Engineer: The target is a Rho-binding antiterminator from Ignavibacteriota, possibly just one domain of it. The site spans a helical stretch and nearby strands, and the binder is a nanobody.

Target sequence: MQNYSPINCSFYDQLENAIVIKEKVLFEYLNENQSMEKYEGILLDIYSRDKAEFVKLADGCSVRLDFIHKLNDIENIGSCKI

Starting nanobody: QVQLQESGGGLVQAGGSLRLSCAASAADISDLNFGWYRQAPGKERAAAAAAGRSGGTAAADSVKGRFTISRDNAKNTVYLQMNSLKPEDTAVYYCAAGRFSPTRNTYWGQGTQVTVSS

Modelled complex:
């Protein structure tokens, strides 16, 4: 598994906010085979595992945050500096 | 324990504006995620707006463009600016806050009534 790179803090906030308000989002990400996928629906939660963070989708899939390409019109660029 | 106290609710005519305040104590708000929730009569409590620790905000579709959540760290206070109010915005509004995942809303205020007359 590739090393996890923390995502931009502002993008992280957008993910958390979407979960809180139960917003139906258009979500683009790279799957485990490195193929681009699109999802339209709500995001359920963010959790940590093995020094990485994941978002749980309503379809049962989990996506590592640094594999996310886009949330609606917002691109996942940069990294979060703690 | 973090304590939250809402204020600024009341009766307002449709098309009017109100600003709700949520004063926090026992913690700096810079460490917290916030949300404004509302519960209309006979409905479940639902999130209207949310603000993350890093400044990202969002609003539910029903209030997008009309409600704005903000924070003032110097005053340890979170705000909800409500413009172009409609009778369907009538509800008890609650401020809620949480520390770090997975528990997003650990602390709740007592609520403030907003009534929008036609």
């Amino acid at each position: 598994m590739q090393n996890y790179s923390p995502i931009n803090c502002s993008f992280y906030d957008q993910l958390e906010n979407a979960i809180v308000i139960k917003e139906k989002v258009l979500f683009e990400y790279l799957n485990e085979n490195q193929s681009m996928e699109k999802y339209e629906g709500i995001l359920l939660d963010i959790y940590s595992r093995d020094k990485a963070e994941f978002v749980k989708l309503a379809d049962g899939c989990s996506v590592r945050l640094d594999f996310i390409h886009k949330l609606n019109d917002i691109e996942n660029i940069g990294s979060c500096k703690i | 324990q973090v304590q939250l106290q809402e204020s600024g609710g009341g009766l307002v005519q449709a098309g009017g504006s109100l600003r709700l305040s949520c004063a926090a104590s026992a913690a700096d708000i810079s460490d917290l995620n916030f949300g404004w929730y509302r519960q209309a009569p006979g409905k479940e409590r639902a999130a209207a707006a949310a603000a993350g620790r890093s400044g990202g905000t969002a609003a539910a579709d029903s209030v997008k463009g009309r409600f704005t959540i903000s924070r003032d760290n110097a005053k340890n206070t979170v705000y909800l600016q409500m413009n172009s109010l409609k009778p369907e915005d009538t509800a008890v509004y609650y401020c809620a806050a949480g520390r770090f995942s997975p528990t997003r809303n650990t602390y709740w205020g007592q609520g403030t009534q907003v009534t929008v007359s036609s």

Analyst: All structures and outcomes here are computed, not measured. Numbering is sequential along each chain, rather than by an antibody scheme. Initially, the binder's CDR2 loop lies against target Cys9, Asp13, Asn17 and Val20. Its framework Ala47 touches target Val20 and Ile21, and Arg104 in CDR3 pairs with target Asp45.

Engineer: Should binder mutations Gly56→Asn/Ala58→Leu/Ser101→Leu weaken binding?

Analyst: No, predicted binding improves, making this the running best. Asn56 keeps glycine's backbone hydrogen bonds to target Asp13 and Asn17 and adds a bond to Ser10. Leu58 extends alanine's contact with Asn17 to Ile21 and Glu23, while Leu101 only grazes the target. No single mutation can be credited.

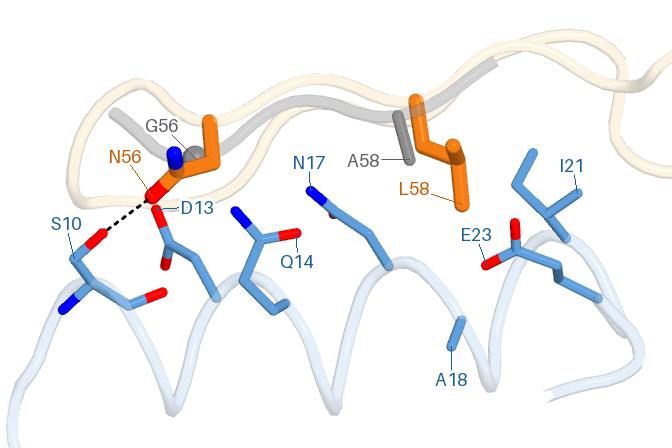
Gly56→Asn/Ala58→Leu near target Ser10, Asp13, Asn17 and Ile21, with old side chains gray, new ones orange and target residues blue. Each close-up shows one of several predicted models, with close polar atoms joined by dashes; a bond that most other predictions lack is treated as absent in the text.

Engineer: What happens with Gly52→Leu/Leu58→Thr?

Analyst: Predicted binding falls sharply, and no reliable pose emerges. Gly52 sits close to target Asp13 and Asn17, perhaps leaving no room for leucine, while threonine may cover Ile21 less well.

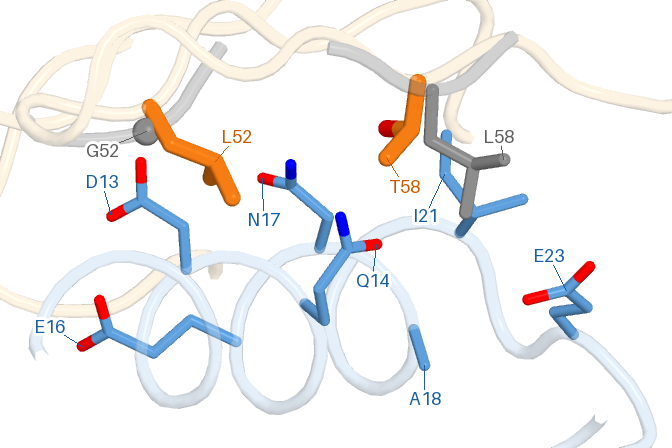
Gly52→Leu/Leu58→Thr overlaid on the earlier pose, near target Asp13, Asn17 and Ile21.

Engineer: Does Leu58→Trp/Arg99→Lys lose affinity?

Analyst: Yes, the predicted loss is large, with placement uncertain. Arg99 hardly reaches target Glu16 and lysine keeps its charge, so I suspect tryptophan's bulk against Asn17 and Ile21.

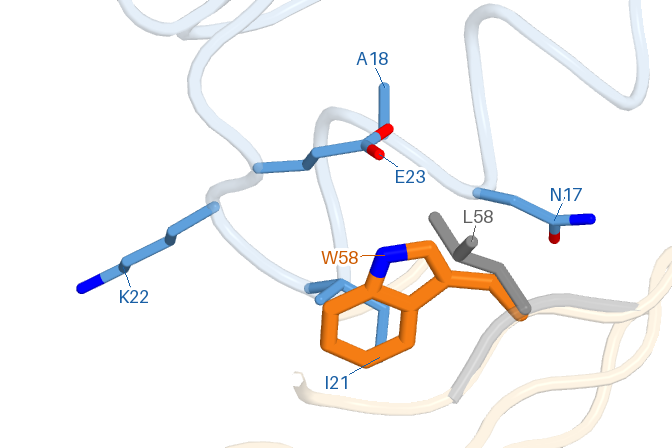
Leu58→Trp overlaid on the earlier pose, near target Asn17, Ile21 and Glu23.

Engineer: Assume Phe34→Met. Is binding predicted to drop?

Analyst: Yes, steeply, leaving no dependable pose. Phe34 in CDR1 has no lasting target contact, so contacts don't explain this. It may support the nanobody's fold.

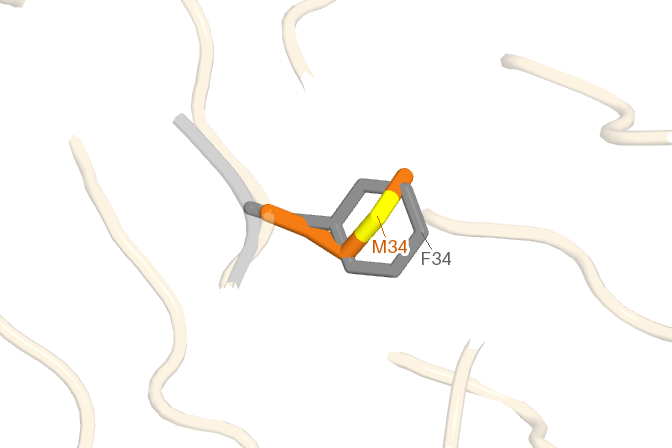
Phe34→Met overlaid on the earlier pose, with no target residue close enough to draw.

Engineer: Should Leu58→Tyr/Arg104→Asn bind worse than the running best?

Analyst: Yes, far worse in the prediction, with no convincing placement. Arg104 forms a salt bridge with target Asp45 and bonds to Ile46's backbone. Neutral asparagine cannot replace that charge pairing, though Tyr58 may share the blame.

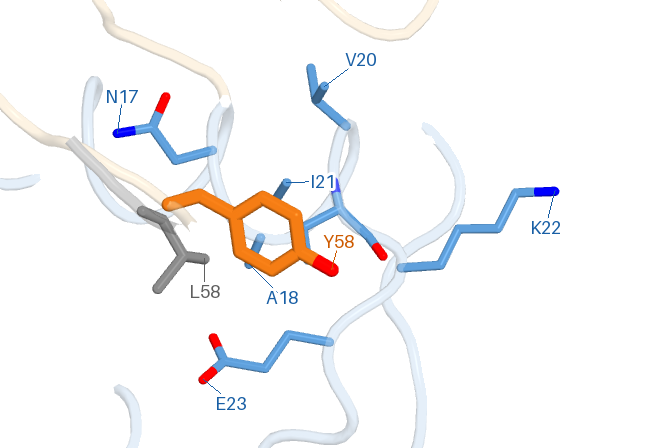
Leu58→Tyr overlaid on the earlier pose, near target Asn17, Ile21 and Glu23.

Engineer: What does Gly98→His do?

Analyst: Predicted binding increases, and this becomes the running best. Histidine brushes target Val20, where glycine made no steady contact. Binder Asp61 meets target Glu23 as Leu58 leaves it, gaining a backbone hydrogen bond but bringing like charges together. These changes only partly explain the gain.

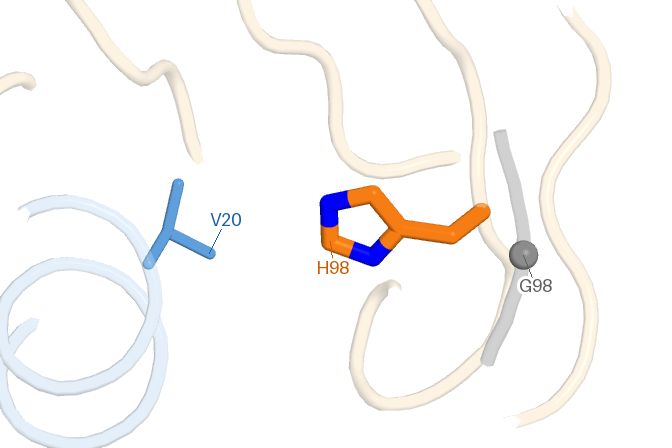
Gly98→His beside target Val20.

Engineer: Does Asn56→Ser/Leu58→Gly/Leu101→Trp cost affinity?

Analyst: Yes, predicted affinity plunges, and the pose is unresolved. Glycine removes the side chain covering target Ile21, and serine shortens the one reaching Ser10. Tryptophan may also crowd target Glu16, Ile19, Asp45 and Ile46, where Leu101 now rests.

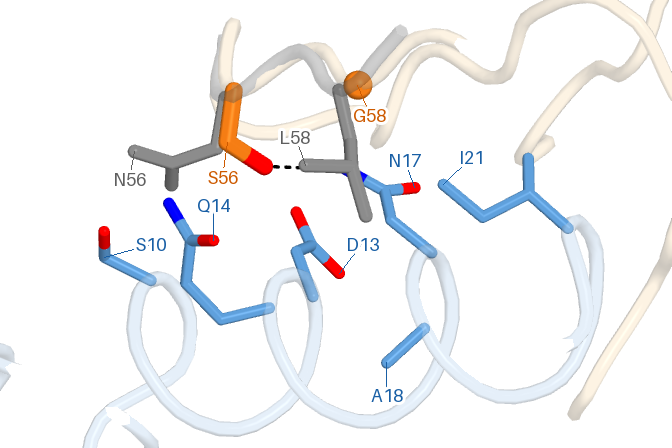
Asn56→Ser/Leu58→Gly near target Ser10, Asp13, Asn17 and Ile21.

Engineer: With Phe100→Tyr, does predicted binding drop?

Analyst: No, it stays about level, and the running best stands. Phenylalanine has no steady contact here and tyrosine only skims target Glu16, so the hydroxyl seems to add little.

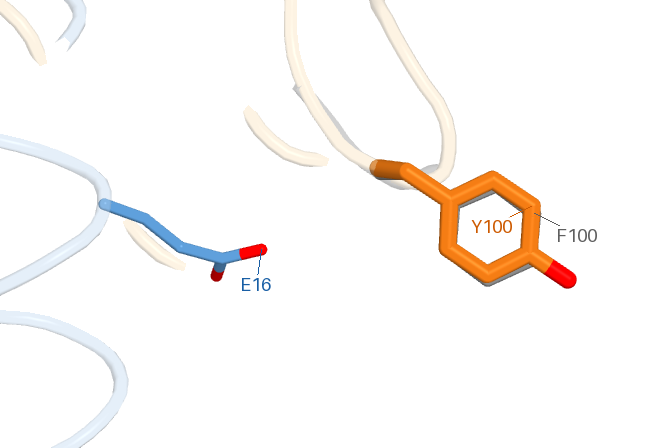
Phe100→Tyr beside target Glu16.

Engineer: Should Ala50→Thr/Leu58→Phe bind worse?

Analyst: Yes, much worse, by prediction. Ala50 nestles against target Asn17, Val20 and Ile21, but threonine scarcely touches the first two. The pose shifts, Phe58 trades Ile21 for Asp13 and Gln14, and binder Gly55 and Asn56 lose backbone bonds to Asp13. Added bulk may displace the loop.

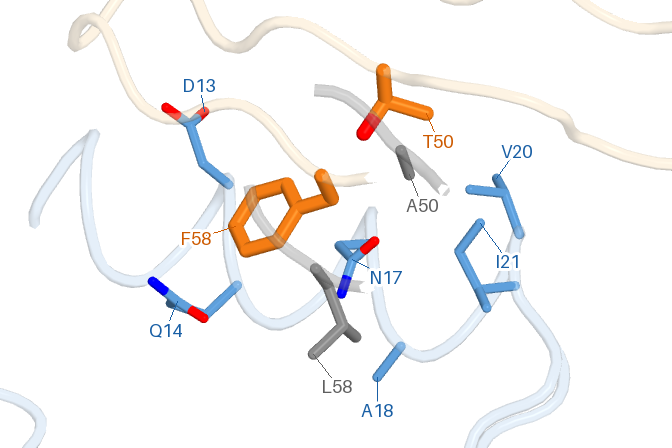
Ala50→Thr/Leu58→Phe near target Asp13, Asn17, Val20 and Ile21.

Engineer: What happens with Asn33→Thr/Asn105→Arg?

Analyst: Predicted binding rises, giving a new running best. Thr33 keeps asparagine's hydrogen bond to target Glu16, and neither residue at binder position 105 makes steady contact. Binder Tyr37 and His98 settle onto Val20 and Phe100 onto Glu16, while Leu101 leaves Glu16, Ile19 and Asp45. The benefit may be indirect, through either mutation.

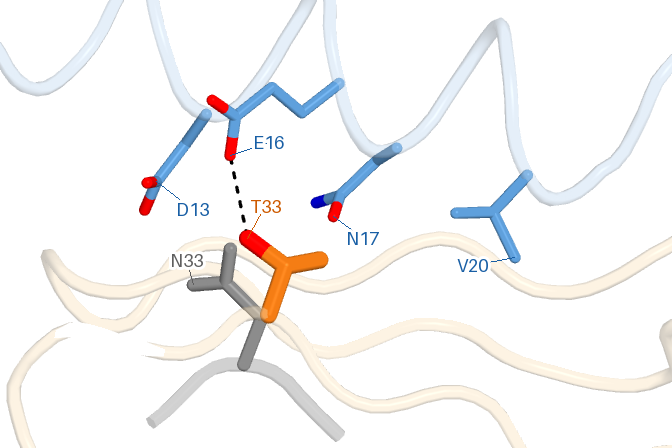
Asn33→Thr near target Asp13, Glu16, Asn17 and Val20.

Engineer: Does Phe100→Asn lose affinity?

Analyst: Yes, predicted affinity falls. Phenylalanine now lies against target Glu16 and Ile19, whereas asparagine hydrogen-bonds to Tyr12 and Glu16. Binder Leu101 also loses target Ile46 and Tyr47. Polar bonds apparently fail to make up for nonpolar packing.

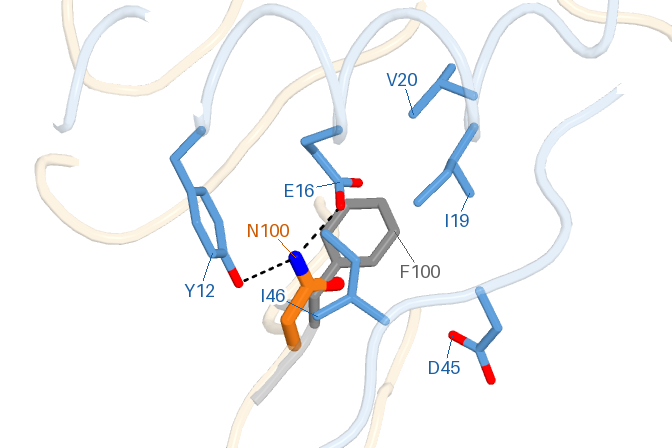
Phe100→Asn near target Tyr12, Glu16 and Ile19.

Engineer: Assume Ala51→Asn/Pro102→His. Does binding drop?

Analyst: Yes, it is predicted to drop. Binder position 51 grazes target Asn17 either way, and His102 loses proline's faint contact with Ser48. Neighboring Leu101 comes off target Ile46, Tyr47 and Ser48, so proline's rigidity may help position it.

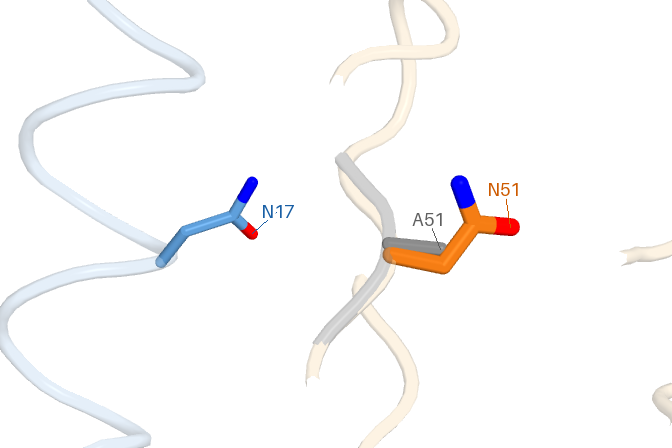
Ala51→Asn beside target Asn17.

Engineer: Should Ser54→Thr/Leu58→Phe trail the running best?

Analyst: Yes, it is expected to bind worse. Thr54 adds a hydrogen bond to target Asp13, and Phe58 adds Ala18 to leucine's contacts. However, binder Gly55 and Asn56 lose backbone bonds to Asp13, as in the earlier Phe58 step, suggesting the ring disturbs CDR2.

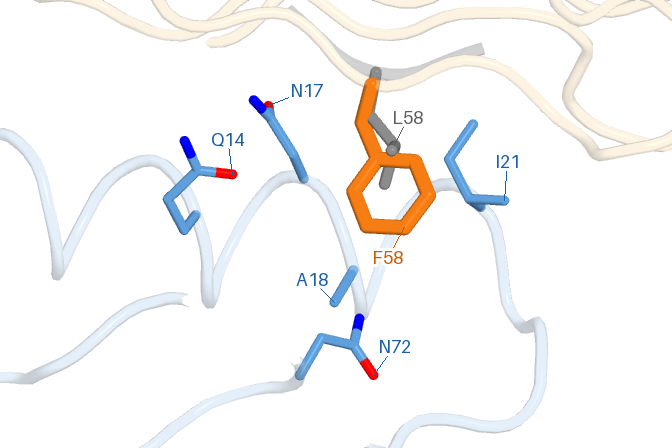
Leu58→Phe near target Asn17, Ala18 and Ile21.

Engineer: What about Gly35→Pro/Ala50→Pro/Asn56→Asp?

Analyst: Predicted binding decreases greatly. Pro35 gains packing on target Val20 and Pro50 keeps alanine's contacts, but Asp56 loses asparagine's bonds to Asp13 and Gln14. Its negative charge may repel Asp13, and the prolines could strain the backbone.

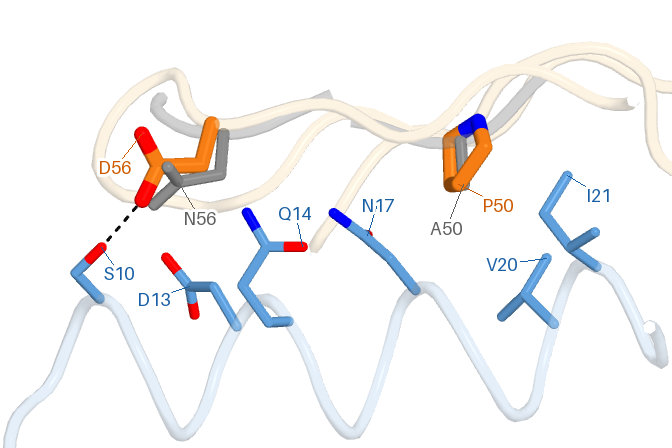
Ala50→Pro/Asn56→Asp near target Asp13, Gln14, Asn17 and Val20.

Engineer: Does Leu58→Tyr alone lose affinity?

Analyst: Yes, a loss is predicted. Tyrosine touches target Asn17 and Ile21 as leucine does, while binder Asn56 stops packing against Gln14. With the mutation isolated, leucine's smaller, branched shape appears the better fit.

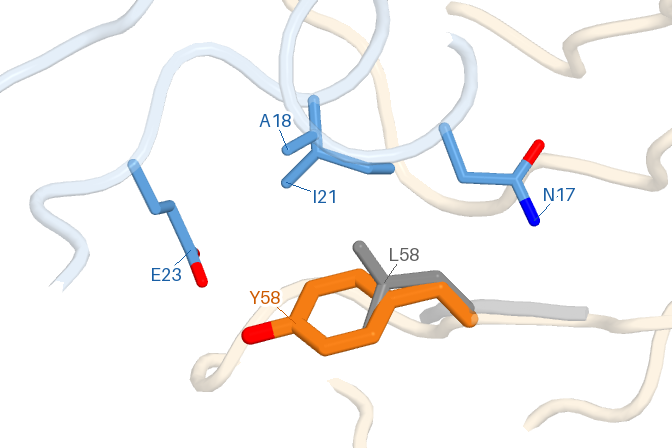
Leu58→Tyr near target Asn17, Ala18 and Ile21.

Engineer: Given Ala50→Gln/Ala51→Asp/Arg53→Asn, is binding predicted to drop?

Analyst: Yes, drastically, with no trustworthy pose. Arg53's salt bridge to target Glu16 becomes impossible, Asp51 adds negative charge near an acidic helix, and glutamine may overfill Ala50's place against Val20 and Ile21. Any could contribute.

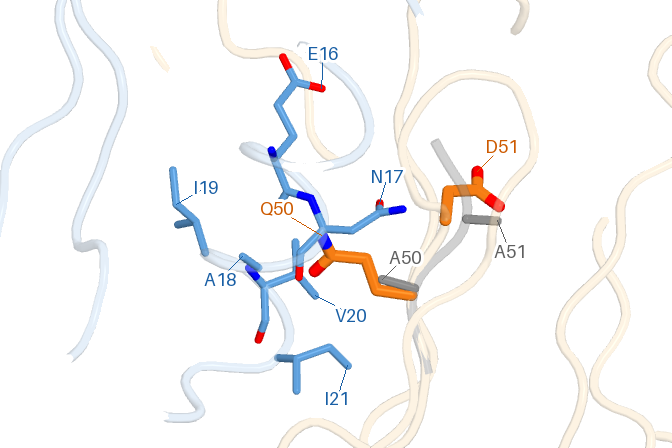
Ala50→Gln/Ala51→Asp overlaid on the earlier pose, near target Glu16, Asn17, Val20 and Ile21.

Engineer: Should Phe100→Leu bind worse?

Analyst: No, it is predicted to roughly match the running best, which stays. Leucine keeps contact with target Glu16 and swaps Ile19 for Tyr12. Binder Arg104 replaces Arg53 as Glu16's salt-bridge partner. Nonpolar bulk seems sufficient without a ring.

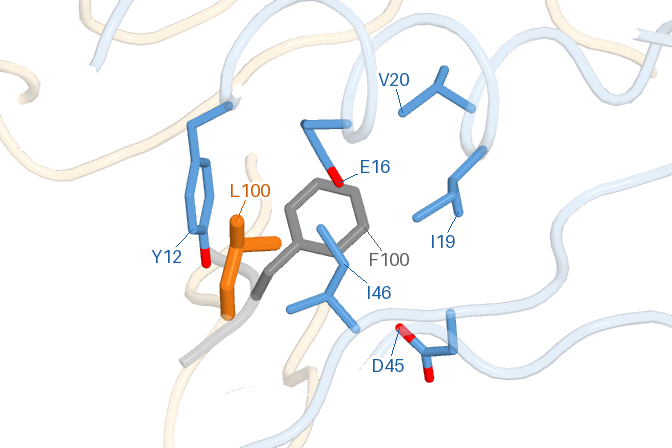
Phe100→Leu near target Tyr12, Glu16 and Ile19.

Engineer: What happens on reverting with Asn56→Gly?

Analyst: Predicted binding holds about steady, so Asn56 stays. Side-chain bonds to target Ser10, Asp13 and Gln14 vanish, but backbone bonds to Asp13 and Asn17 remain. Those seem to matter more, hinting that the first step's gain came from its other mutations.

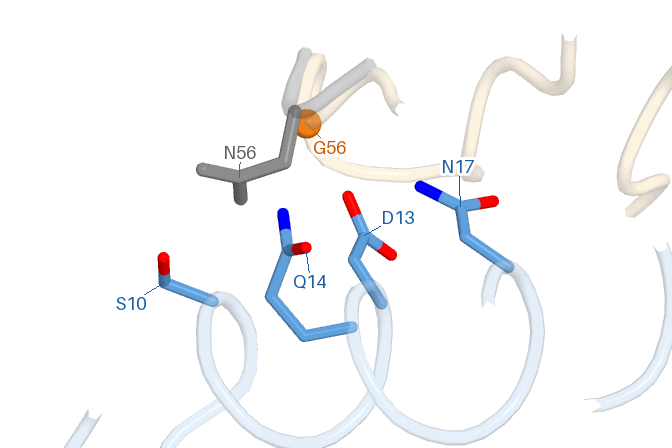
Asn56→Gly near target Ser10, Asp13, Gln14 and Asn17.

Engineer: Does Ser54→Asn/Asn56→Tyr lose affinity?

Analyst: No, predicted affinity is about preserved, and the running best is unchanged. Asn54 adds bonds to target Asp13 and Cys9's backbone. Tyr56 gives up asparagine's side-chain bonds and leans on Ser10 and Asp13, again keeping both backbone bonds.

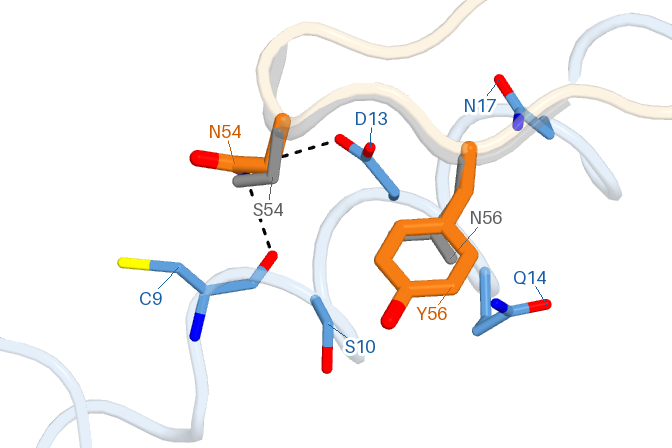
Ser54→Asn/Asn56→Tyr near target Cys9, Ser10, Asp13 and Asn17.

Engineer: Which design is best overall?

Analyst: The one carrying Asn33→Thr/Gly56→Asn/Ala58→Leu/Gly98→His/Ser101→Leu/Asn105→Arg. It is predicted to bind far better than the start, with a confidently modelled interface.

Final nanobody: QVQLQESGGGLVQAGGSLRLSCAASAADISDLTFGWYRQAPGKERAAAAAAGRSGNTLAADSVKGRFTISRDNAKNTVYLQMNSLKPEDTAVYYCAAHRFLPTRRTYWGQGTQVTVSS

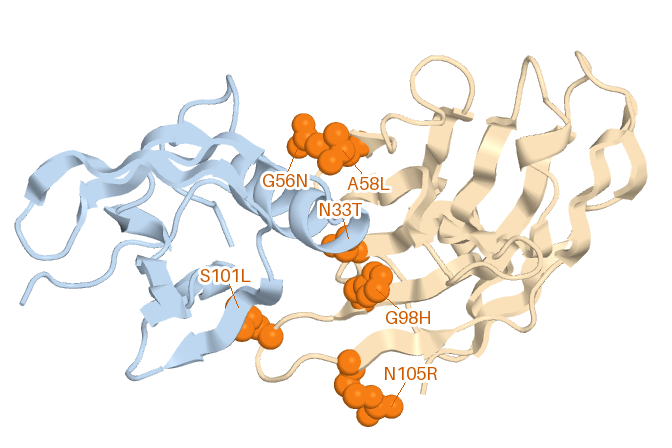
The whole final complex, target pale blue and binder pale orange, with side chains that differ from the start as orange spheres.

Engineer: So what does this target want from a binder?

Analyst: The predictions favor a CDR2 backbone, across binder positions 52 to 56, that hydrogen-bonds to target Asp13 and Asn17. Position 56 tolerates several neutral residues. Target Val20 and Ile21 suit close packing from binder Tyr37, Ala47, Ala50, Leu58 and His98. Binder position 100 prefers a sizeable, mostly nonpolar side chain, and Leu101 covers the target strand around Ile46. The acidic target residues have complementary partners: binder Thr33 and Arg53 for Glu16, and Arg104 for Asp45.

The predictions disfavor Tyr58, Asn100 and Met34 individually, and every variant with an aromatic residue at 58 fares worse. On weaker evidence from combined mutations, they also argue against enlarging Ala50 or Gly52, adding acidic residues to CDR2, or replacing Arg53, Pro102 or Arg104.